# Designing a minibinder for an LprI family protein

The target is a lysozyme inhibitor LprI family protein from Enterobacteriaceae.

Target sequence: LFRSIESTITLRKAEENIRLRINKWSEVKNAALDDAIPIALYRLDKSNQEFIRYRLAQCSFAESWGNGVGSFTRIYFCMAELNKQRAEQLMHADIPNYTEDTK

Starting binder: MEELIKKYAKKFGIDPKQLKKEFPAIIDKVKKLEESESEESKEAIDEFIFLLGIGDAEKAAKLLKKKGADVSAAAIRAFHAFMFGND

Predicted starting complex, target first:
């Protein structure tokens, strides 16, 4: 269970990190980037929503593994793995960190 | 994390200051029980997982109280929402 808690914290931090990286586009004086921010944030929110739905469905299926009797422990193991993978995906997304010097 | 604590406090009807204390206490108790090699601690974790799974936050809170963490059922409900993304 604690491993699942750690993975949930890691995922929440990764979600915050990528949101901050997108919002930093506002520090560059570029109209195309200003227009891109709300689009990217919307797509991120949709992607996060679909991940949560997928995680529930997949980990509910993992509950049926083993002897065919539901096991809540299997749900938490499944969630820990999916959370870790999603967090890595978000942290490694190719979203550059723009600064004032890159105008 | 503090933004989520405020949101859960409103959603589950608990004082935000109380939840700010109790939410980490749940996490710390789970960590300590899992670090223990005793069969009693392993059984407690299995029971806690079961009680969460059936939605019995009151019994889950009582279990943690017996193990030394004085937390409310509302804090347990917030913990469950956090784990499953029900923000």
């Amino acid at each position: 269970l604690f491993r699942s808690i750690e993975s949930t914290i890691t995922l929440r931090k990764a979600e915050e990190n990528i949101r901050l990286r997108i919002n930093k586009w506002s520090e560059v004086k570029n109209a195309a980037l200003d227009d891109a921010i709300p689009i990217a944030l919307y797509r991120l929110d949709k992607s996060n929503q679909e991940f949560i739905r997928y995680r529930l469905a997949q980990c509910s299926f993992a509950e049926s593994w083993g002897n065919g009797v539901g096991s809540f422990t299997r749900i938490y193991f499944c969630m820990a793995e999916l959370n870790k993978q999603r967090a890595e995906q978000l942290m490694h997304a190719d979203i550059p960190n723009y600064t004032e010097d890159t105008k | 994390m503090e933004e989520l604590i405020k949101k859960y406090a409103k959603k589950f009807g608990i004082d935000p200051k109380q939840l700010k204390k109790e939410f980490p206490a749940i996490i710390d108790k789970v960590k300590k029980l899992e670090e223990s090699e005793s069969e009693e601690s392993k059984e407690a974790i299995d029971e806690f997982i079961f009680l969460l799974g059936i939605g019995d936050a009151e019994k889950a809170a009582k279990l943690l109280k017996k193990k030394g963490a004085d937390v409310s059922a509302a804090a347990i409900r917030a913990f469950h929402a956090f784990m499953f993304g029900n923000d």

All structures and binding effects described here come from computation, not measurement.

## Design 1: Glu34Asp + Phe82Leu + Phe84Lys

Binder Glu34 hydrogen-bonds to the backbone of target Leu1 and Phe2. Binder Phe82 lies against target Thr8, Ile9 and Arg12, and Phe84 against target Tyr76 and Met79. What happens when the acid shortens and both rings go?

The change is predicted to be strongly deleterious, and no reliable binding pose emerges. Shorter reach and lost aromatic packing could both contribute.

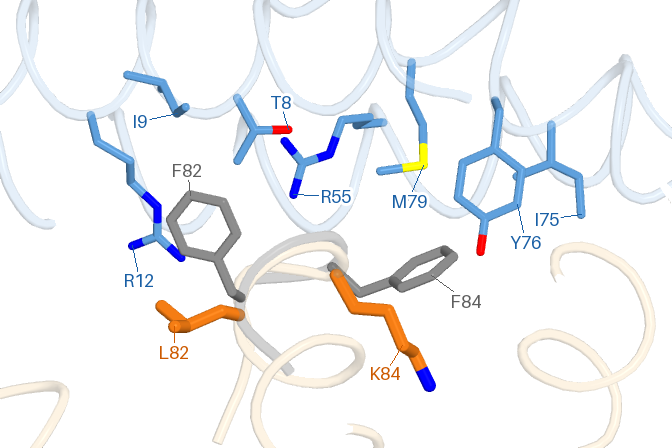
Phe84Lys and Phe82Leu overlaid on the earlier pose, with old side chains in gray, new ones in orange, and target residues including Arg12 and Tyr76 in blue. In every panel, a dashed line is a polar contact in that particular model; the discussion ignores those that don't recur across predictions.

## Design 2: Phe82Asn + Phe84Tyr + Asp87Met

Just beyond those two packed rings, binder Asp87 forms a salt bridge with target Arg12. How does the starting binder respond to replacing all three?

The predicted effect is strongly deleterious, with no dependable placement on the target. Asparagine offers little nonpolar surface and methionine cannot form a salt bridge, which may explain the result.

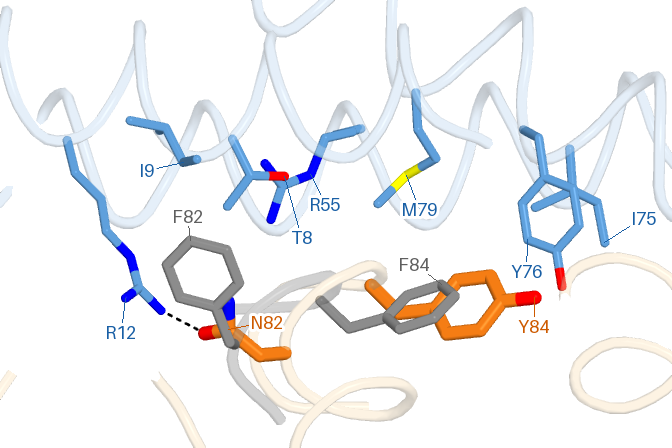
Phe84Tyr and Phe82Asn near target Ile9, Arg12, Tyr76 and Met79.

## Design 3: Lys31Arg + Phe84Arg

Binder Lys31 touches target Phe2, while Phe84 supplements its ring contacts with a backbone hydrogen bond to target Arg55. What does arginine do at both positions?

The pair is predicted to be deleterious. Arg31 still touches Phe2, and Arg84 keeps the backbone bond but loses target Tyr76 and Met79. A charged side chain probably suits that hydrophobic patch poorly.

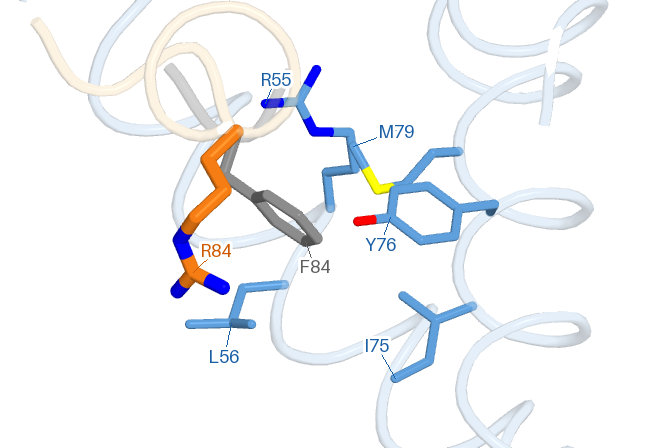
Phe84Arg with target Arg55, Tyr76 and Met79.

## Design 4: Tyr8Leu + Ile49Glu + Phe50Lys

Binder Tyr8 only grazes target Arg12. In the binder's third helix, Ile49 contacts target Leu1, Phe72 and Tyr76, and Phe50 also meets Phe72. What follows from trimming the first residue and charging the other two?

The combination is predicted to be strongly beneficial and becomes the working design, with all three replacements carried forward. Glu49 hydrogen-bonds to target Thr73 and the Leu1 backbone, makes a backbone bond to Tyr76, and packs against all three. Lys50 still meets Phe72, while Leu8 has no lasting target contact. Binder Leu52 and Gly53 now engage target Tyr76, and binder Met1 reaches target Ile9. Glutamate's blend of packing and hydrogen bonding is a plausible cause, though its contribution is not isolated.

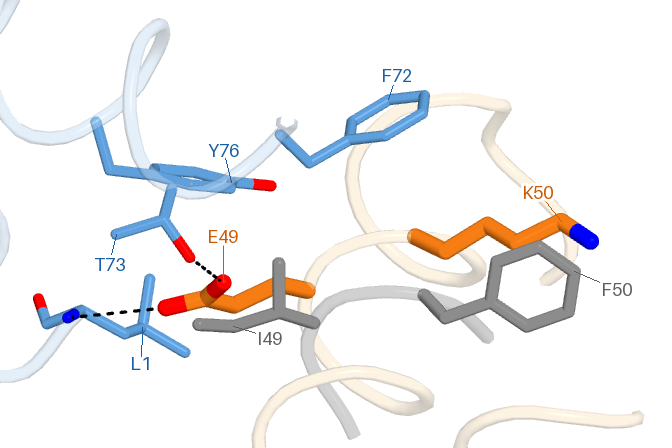
Ile49Glu and Phe50Lys with target Leu1, Phe72, Thr73 and Tyr76.

## Design 5: Glu49Asp + Gly85Ala + Asp87Asn

Binder Glu49 now links target Leu1, Thr73 and Tyr76. In the binder's tail, Gly85 brushes target Arg12, Ile52 and Arg55, and Asp87 pairs with Arg12. How much do three conservative replacements matter?

Together they are predicted to be strongly deleterious, leaving the pose uncertain. Aspartate may be too short for glutamate's hydrogen bonds, and asparagine lacks the charge for the salt bridge.

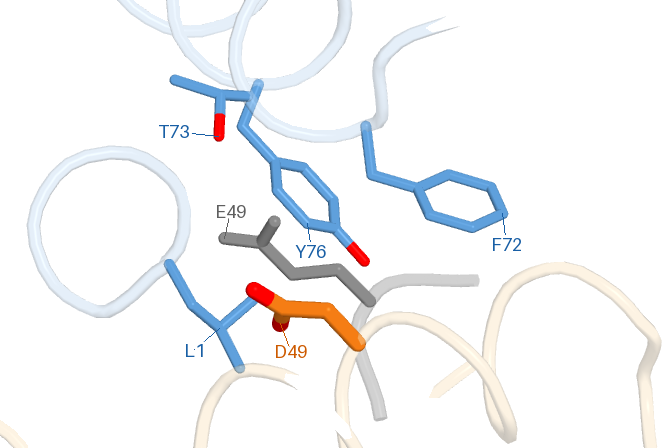
Glu49Asp beside target Leu1, Thr73 and Tyr76.

## Design 6: Phe79Gln + Met83His

In the binder's fifth helix, Phe79 rests on target Ile5, and Met83 on target Ser4, Ile5 and Tyr76. What if both become more polar?

The prediction is deleterious. His83 keeps those partners and adds a hydrogen bond to Ser4, but Gln79 scarcely reaches Ile5. Binder Val30 also loses Ile5, and Glu49 gains target Phe72 while losing its bond to target Leu1. The new contacts apparently do not repay these losses.

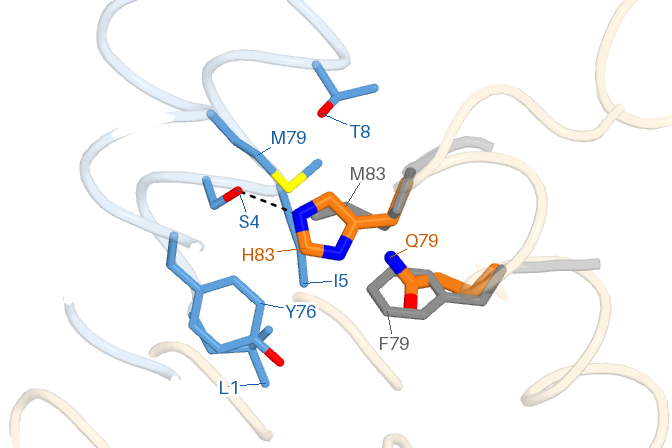
Met83His and Phe79Gln with target Ser4, Ile5 and Tyr76.

## Design 7: Lys31Val + Met83Gln

Binder Lys31 lies against target Phe2, and Met83 spans target Ser4, Ile5 and Tyr76. How do a branched hydrocarbon and an amide fare in their places?

They are predicted to be strongly deleterious. Val31 retains Phe2. Gln83 hydrogen-bonds to Ser4 and touches Ile5 but loses Tyr76, suggesting that nonpolar packing matters more here than an extra polar bond.

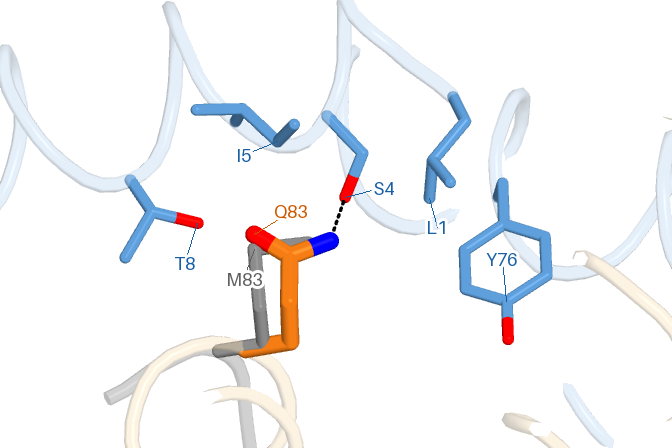
Met83Gln near target Ser4, Ile5 and Tyr76.

## Design 8: Ala81Glu + Phe82Tyr + Gly85Ala

Binder Ala81 and Gly85 lightly touch target Arg12, while Phe82 covers target Thr8, Ile9 and Arg12. What comes of adding an acid, a hydroxyl and a methyl group here?

A strongly deleterious effect is predicted. Tyr82 preserves the ring's contacts, Glu81 hardly engages Arg12, and binder Ala85 and Asn86 gain hydrogen bonds to it. However, the binder's Asp87 salt bridge disappears, as does the contact of Met1 with target Ile9. A rearranged tail may be costly, although the contacts do not fully explain so large a drop.

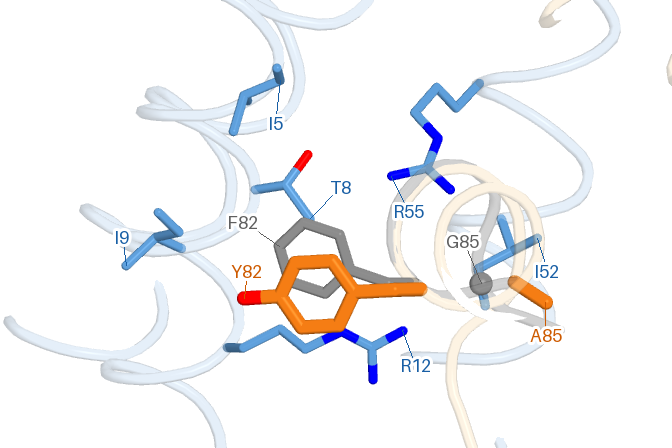
Phe82Tyr and Gly85Ala with target Thr8, Ile9, Arg12 and Ile52.

## Design 9: Glu34Arg + Phe48Tyr + Phe84Leu

Binder Glu34 bonds to the backbone of target Leu1 and Phe2, Phe48 touches target Leu1, and Phe84 covers target Tyr76 and Met79. What does a charge reversal do alongside two ring replacements?

This design is predicted to be strongly deleterious and has no convincing pose. One possible reason is that arginine's side chain cannot accept hydrogen bonds from the backbone as glutamate's can.

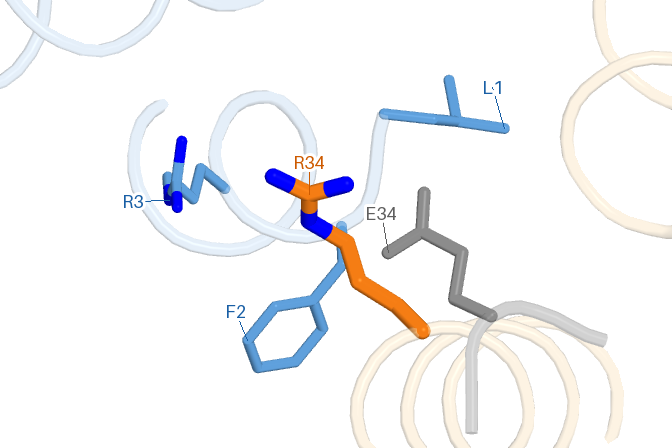
Glu34Arg beside target Leu1, Phe2 and Arg3.

## Design 10: Glu49Ser + Met83Val

Binder Glu49 reaches target Leu1, Thr73 and Tyr76, and Met83 reaches target Ser4, Ile5 and Tyr76. What happens with shorter side chains?

Shortening both is predicted to be strongly deleterious. Ser49 keeps only Tyr76, Val83 merely skims the target, and binder Leu52 shifts from target Tyr76 to Leu1. Length probably helps these positions bridge separate parts of the target.

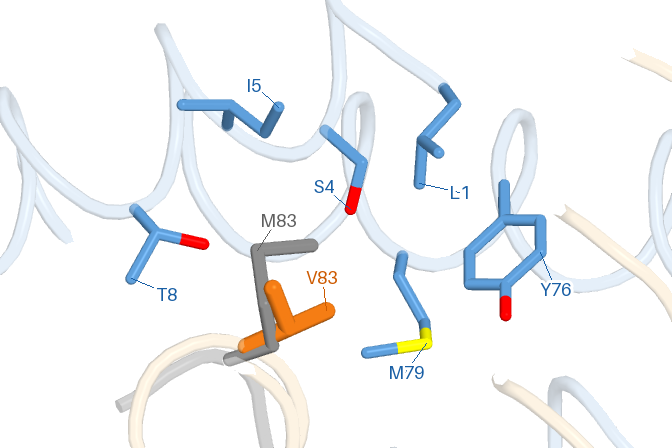
Met83Val with target Ser4, Ile5, Tyr76 and Met79.

## Design 11: Lys31Leu + Glu49Leu + Ile54Phe

Binder Lys31 touches target Phe2, Glu49 hydrogen-bonds to target Leu1 and Thr73, and Ile54 meets target Phe72. How does a more hydrophobic surface compare with the working design?

It is predicted to be strongly deleterious. Leu31 and Phe54 keep their partners, and Leu49 packs broadly but cannot make side-chain hydrogen bonds. Binder Ile27 and Val30 lose target Phe2, and Val30 also loses target Ile5. The missing bonds may help hold the binder in register.

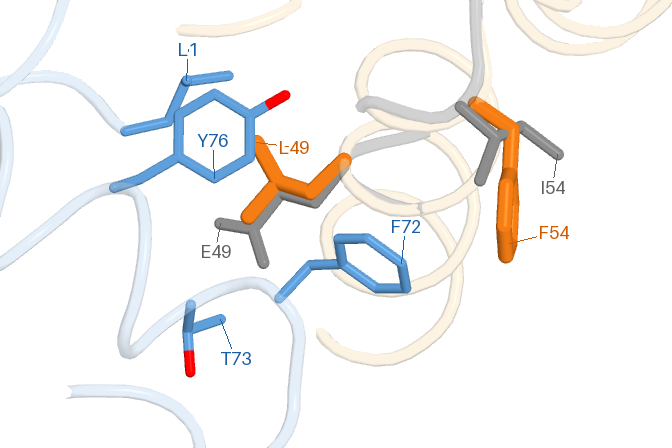
Glu49Leu and Ile54Phe near target Leu1, Phe72, Thr73 and Tyr76.

## Design 12: Ile27Lys + Leu52Glu + Met83Phe

Binder Ile27 sits on target Phe2 and Ile5, Leu52 on target Tyr76, and Met83 among target Ser4, Ile5 and Tyr76. What do two charges and a ring bring?

The predicted result is strongly deleterious. Lys27 adds a salt bridge to target Glu6 and Phe83 extends to target Leu1 and Met79, but Glu52 nearly loses Tyr76. The cost of placing charges against nonpolar surfaces may outweigh the added contacts.

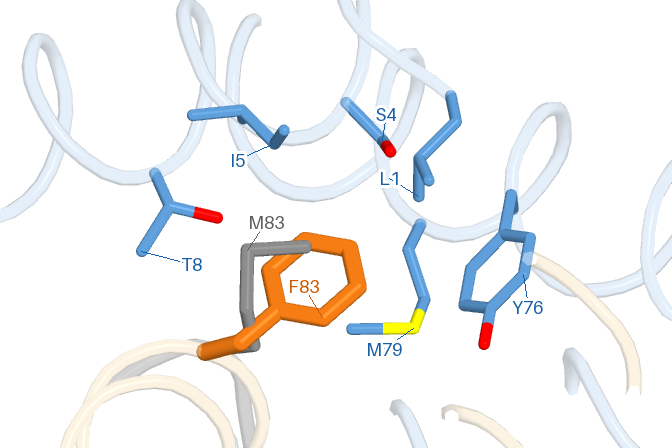
Met83Phe with target Leu1, Ile5, Tyr76 and Met79.

## Design 13: Val30Leu + Asp46Asn + Phe79Lys

Binder Val30 contacts target Leu1, Phe2 and Ile5, Asp46 grazes target Thr73, and Phe79 rests on target Ile5. What if bulk and charge are redistributed among them?

The replacements are predicted to be strongly deleterious, and the binder has no well-defined placement. Leucine may crowd the site, while lysine would bring a charge beside nonpolar Ile5.

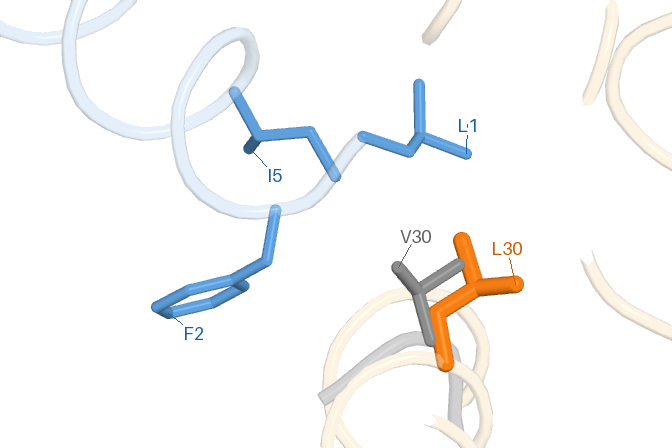
Val30Leu overlaid on the earlier pose, with target Leu1, Phe2 and Ile5.

## Design 14: Ile27Phe + Glu49Arg + Phe84Ile

Binder Ile27 meets target Phe2 and Ile5, Glu49 bonds to target Leu1 and Thr73, and Phe84 covers target Tyr76 and Met79. How does altering three binder helices at once turn out?

The prediction is strongly deleterious, without a trustworthy pose. Charge reversal at position 49 could disrupt its hydrogen bonds, though either change in hydrophobic shape may also matter.

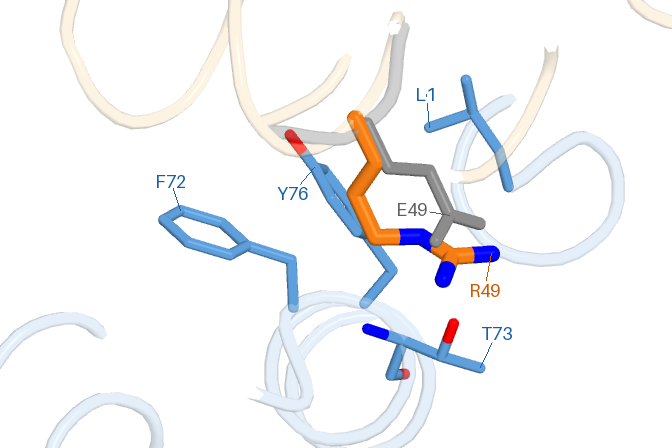
Glu49Arg overlaid on the earlier pose, with target Leu1, Thr73 and Tyr76.

## Design 15: Ile54Val + Phe79Asn + Phe84Pro

Binder Ile54 touches target Phe72, Phe79 touches target Ile5, and Phe84 engages target Arg55, Tyr76 and Met79. What is the effect of smaller residues at all three?

The set is predicted to be strongly deleterious, and no reliable complex results. Reduced nonpolar surface is a likely factor, and proline may distort the binder's fifth helix.

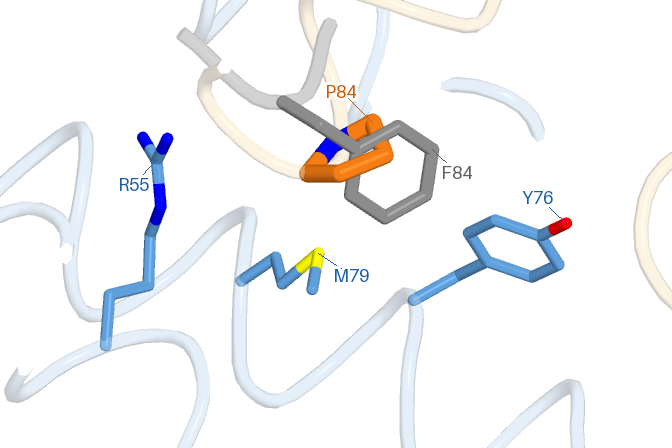
Phe84Pro beside target Arg55, Tyr76 and Met79.

## Design 16: Pro24Glu + Glu37Asp

Neither Pro24, in the binder's second helix, nor Glu37, in a loop, has a persistent target contact. Does replacing them make a difference?

The pair is predicted to be beneficial, and both replacements join the working design. Neither new residue steadily touches the target. Elsewhere, binder Met1 trades target Ile9 for a backbone hydrogen bond to target Glu16, Ala81 gains one to target Arg12, and Met83 reaches target Thr8. Removing proline may ease the helix into a better position, but the contacts establish no direct cause.

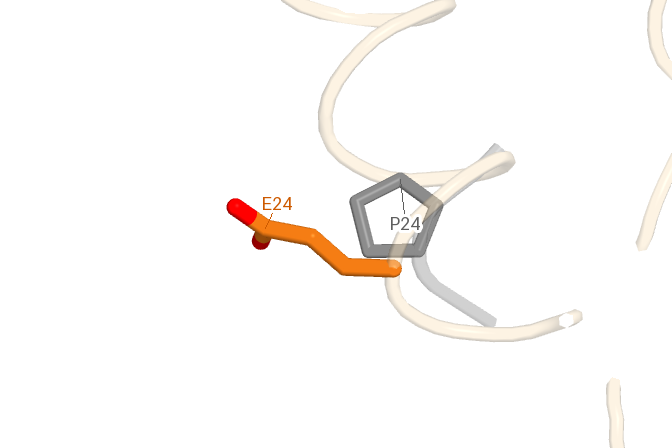
Pro24Glu, with no target residue near enough to be drawn.

## Design 17: Glu3Asp + Val30Phe + Phe82Met

Binder Glu3 has no regular target partner, Val30 meets target Leu1, Phe2 and Ile5, and Phe82 covers target Thr8, Ile9 and Arg12. What happens when the acid shortens, one site gains a ring and another loses one?

This is predicted to be strongly deleterious. Phe30 keeps only Leu1, while Met82 retains Thr8 and the backbone bond to Arg12. Binder Ile27, Glu34 and Glu49 also lose some packing. Phenylalanine may be too bulky at position 30, and methionine too narrow at 82.

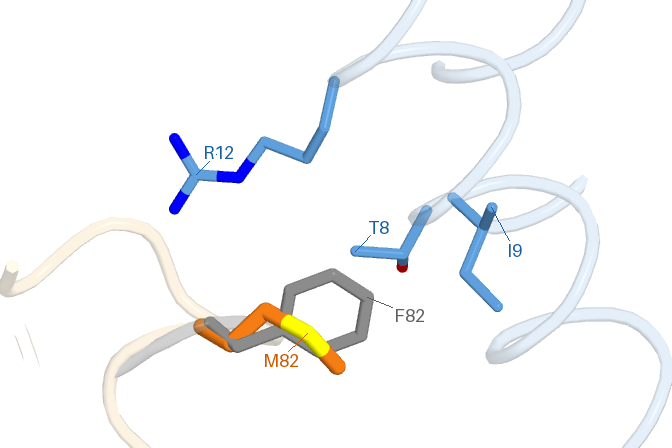
Phe82Met with target Thr8, Ile9 and Arg12.

## The final design and what the target favors

Design 16 is the best overall. It carries Tyr8Leu + Pro24Glu + Glu37Asp + Ile49Glu + Phe50Lys, together predicted to be strongly beneficial relative to the start.

Final binder: MEELIKKLAKKFGIDPKQLKKEFEAIIDKVKKLEESDSEESKEAIDEFEKLLGIGDAEKAAKLLKKKGADVSAAAIRAFHAFMFGND

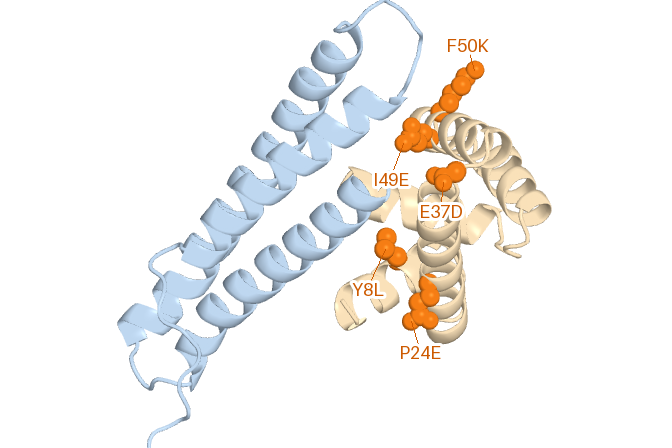
The whole final complex, with the target in pale blue, the binder in pale orange, and side chains that differ from the start as orange spheres.

The predictions favor closely fitted nonpolar side chains around target Leu1, Phe2 and Ile5, supplied by binder Ile27, Val30, Phe48 and Phe79. Binder Leu52 covers target Tyr76, while Lys50 and Ile54 meet target Phe72. In the binder's fifth helix, they favor phenylalanine at 82 and 84, with a long, flexible methionine at 83 bridging target Ile5 and Tyr76.

The favored polar anchors are acidic. Binder Glu34 and Glu49 reach the backbone at the start of the target sequence, Glu49 also bonds to target Thr73, and Asp87 pairs with target Arg12.

Because replacements always come in groups, single-position preferences remain inferences. The predictions argue against shortening or reversing the charge of either glutamate anchor, neutralizing Asp87, enlarging Val30, or making positions 79, 82, 83 and 84 smaller or more polar. They favor keeping this packing intact over trading it for an extra hydrogen bond or salt bridge.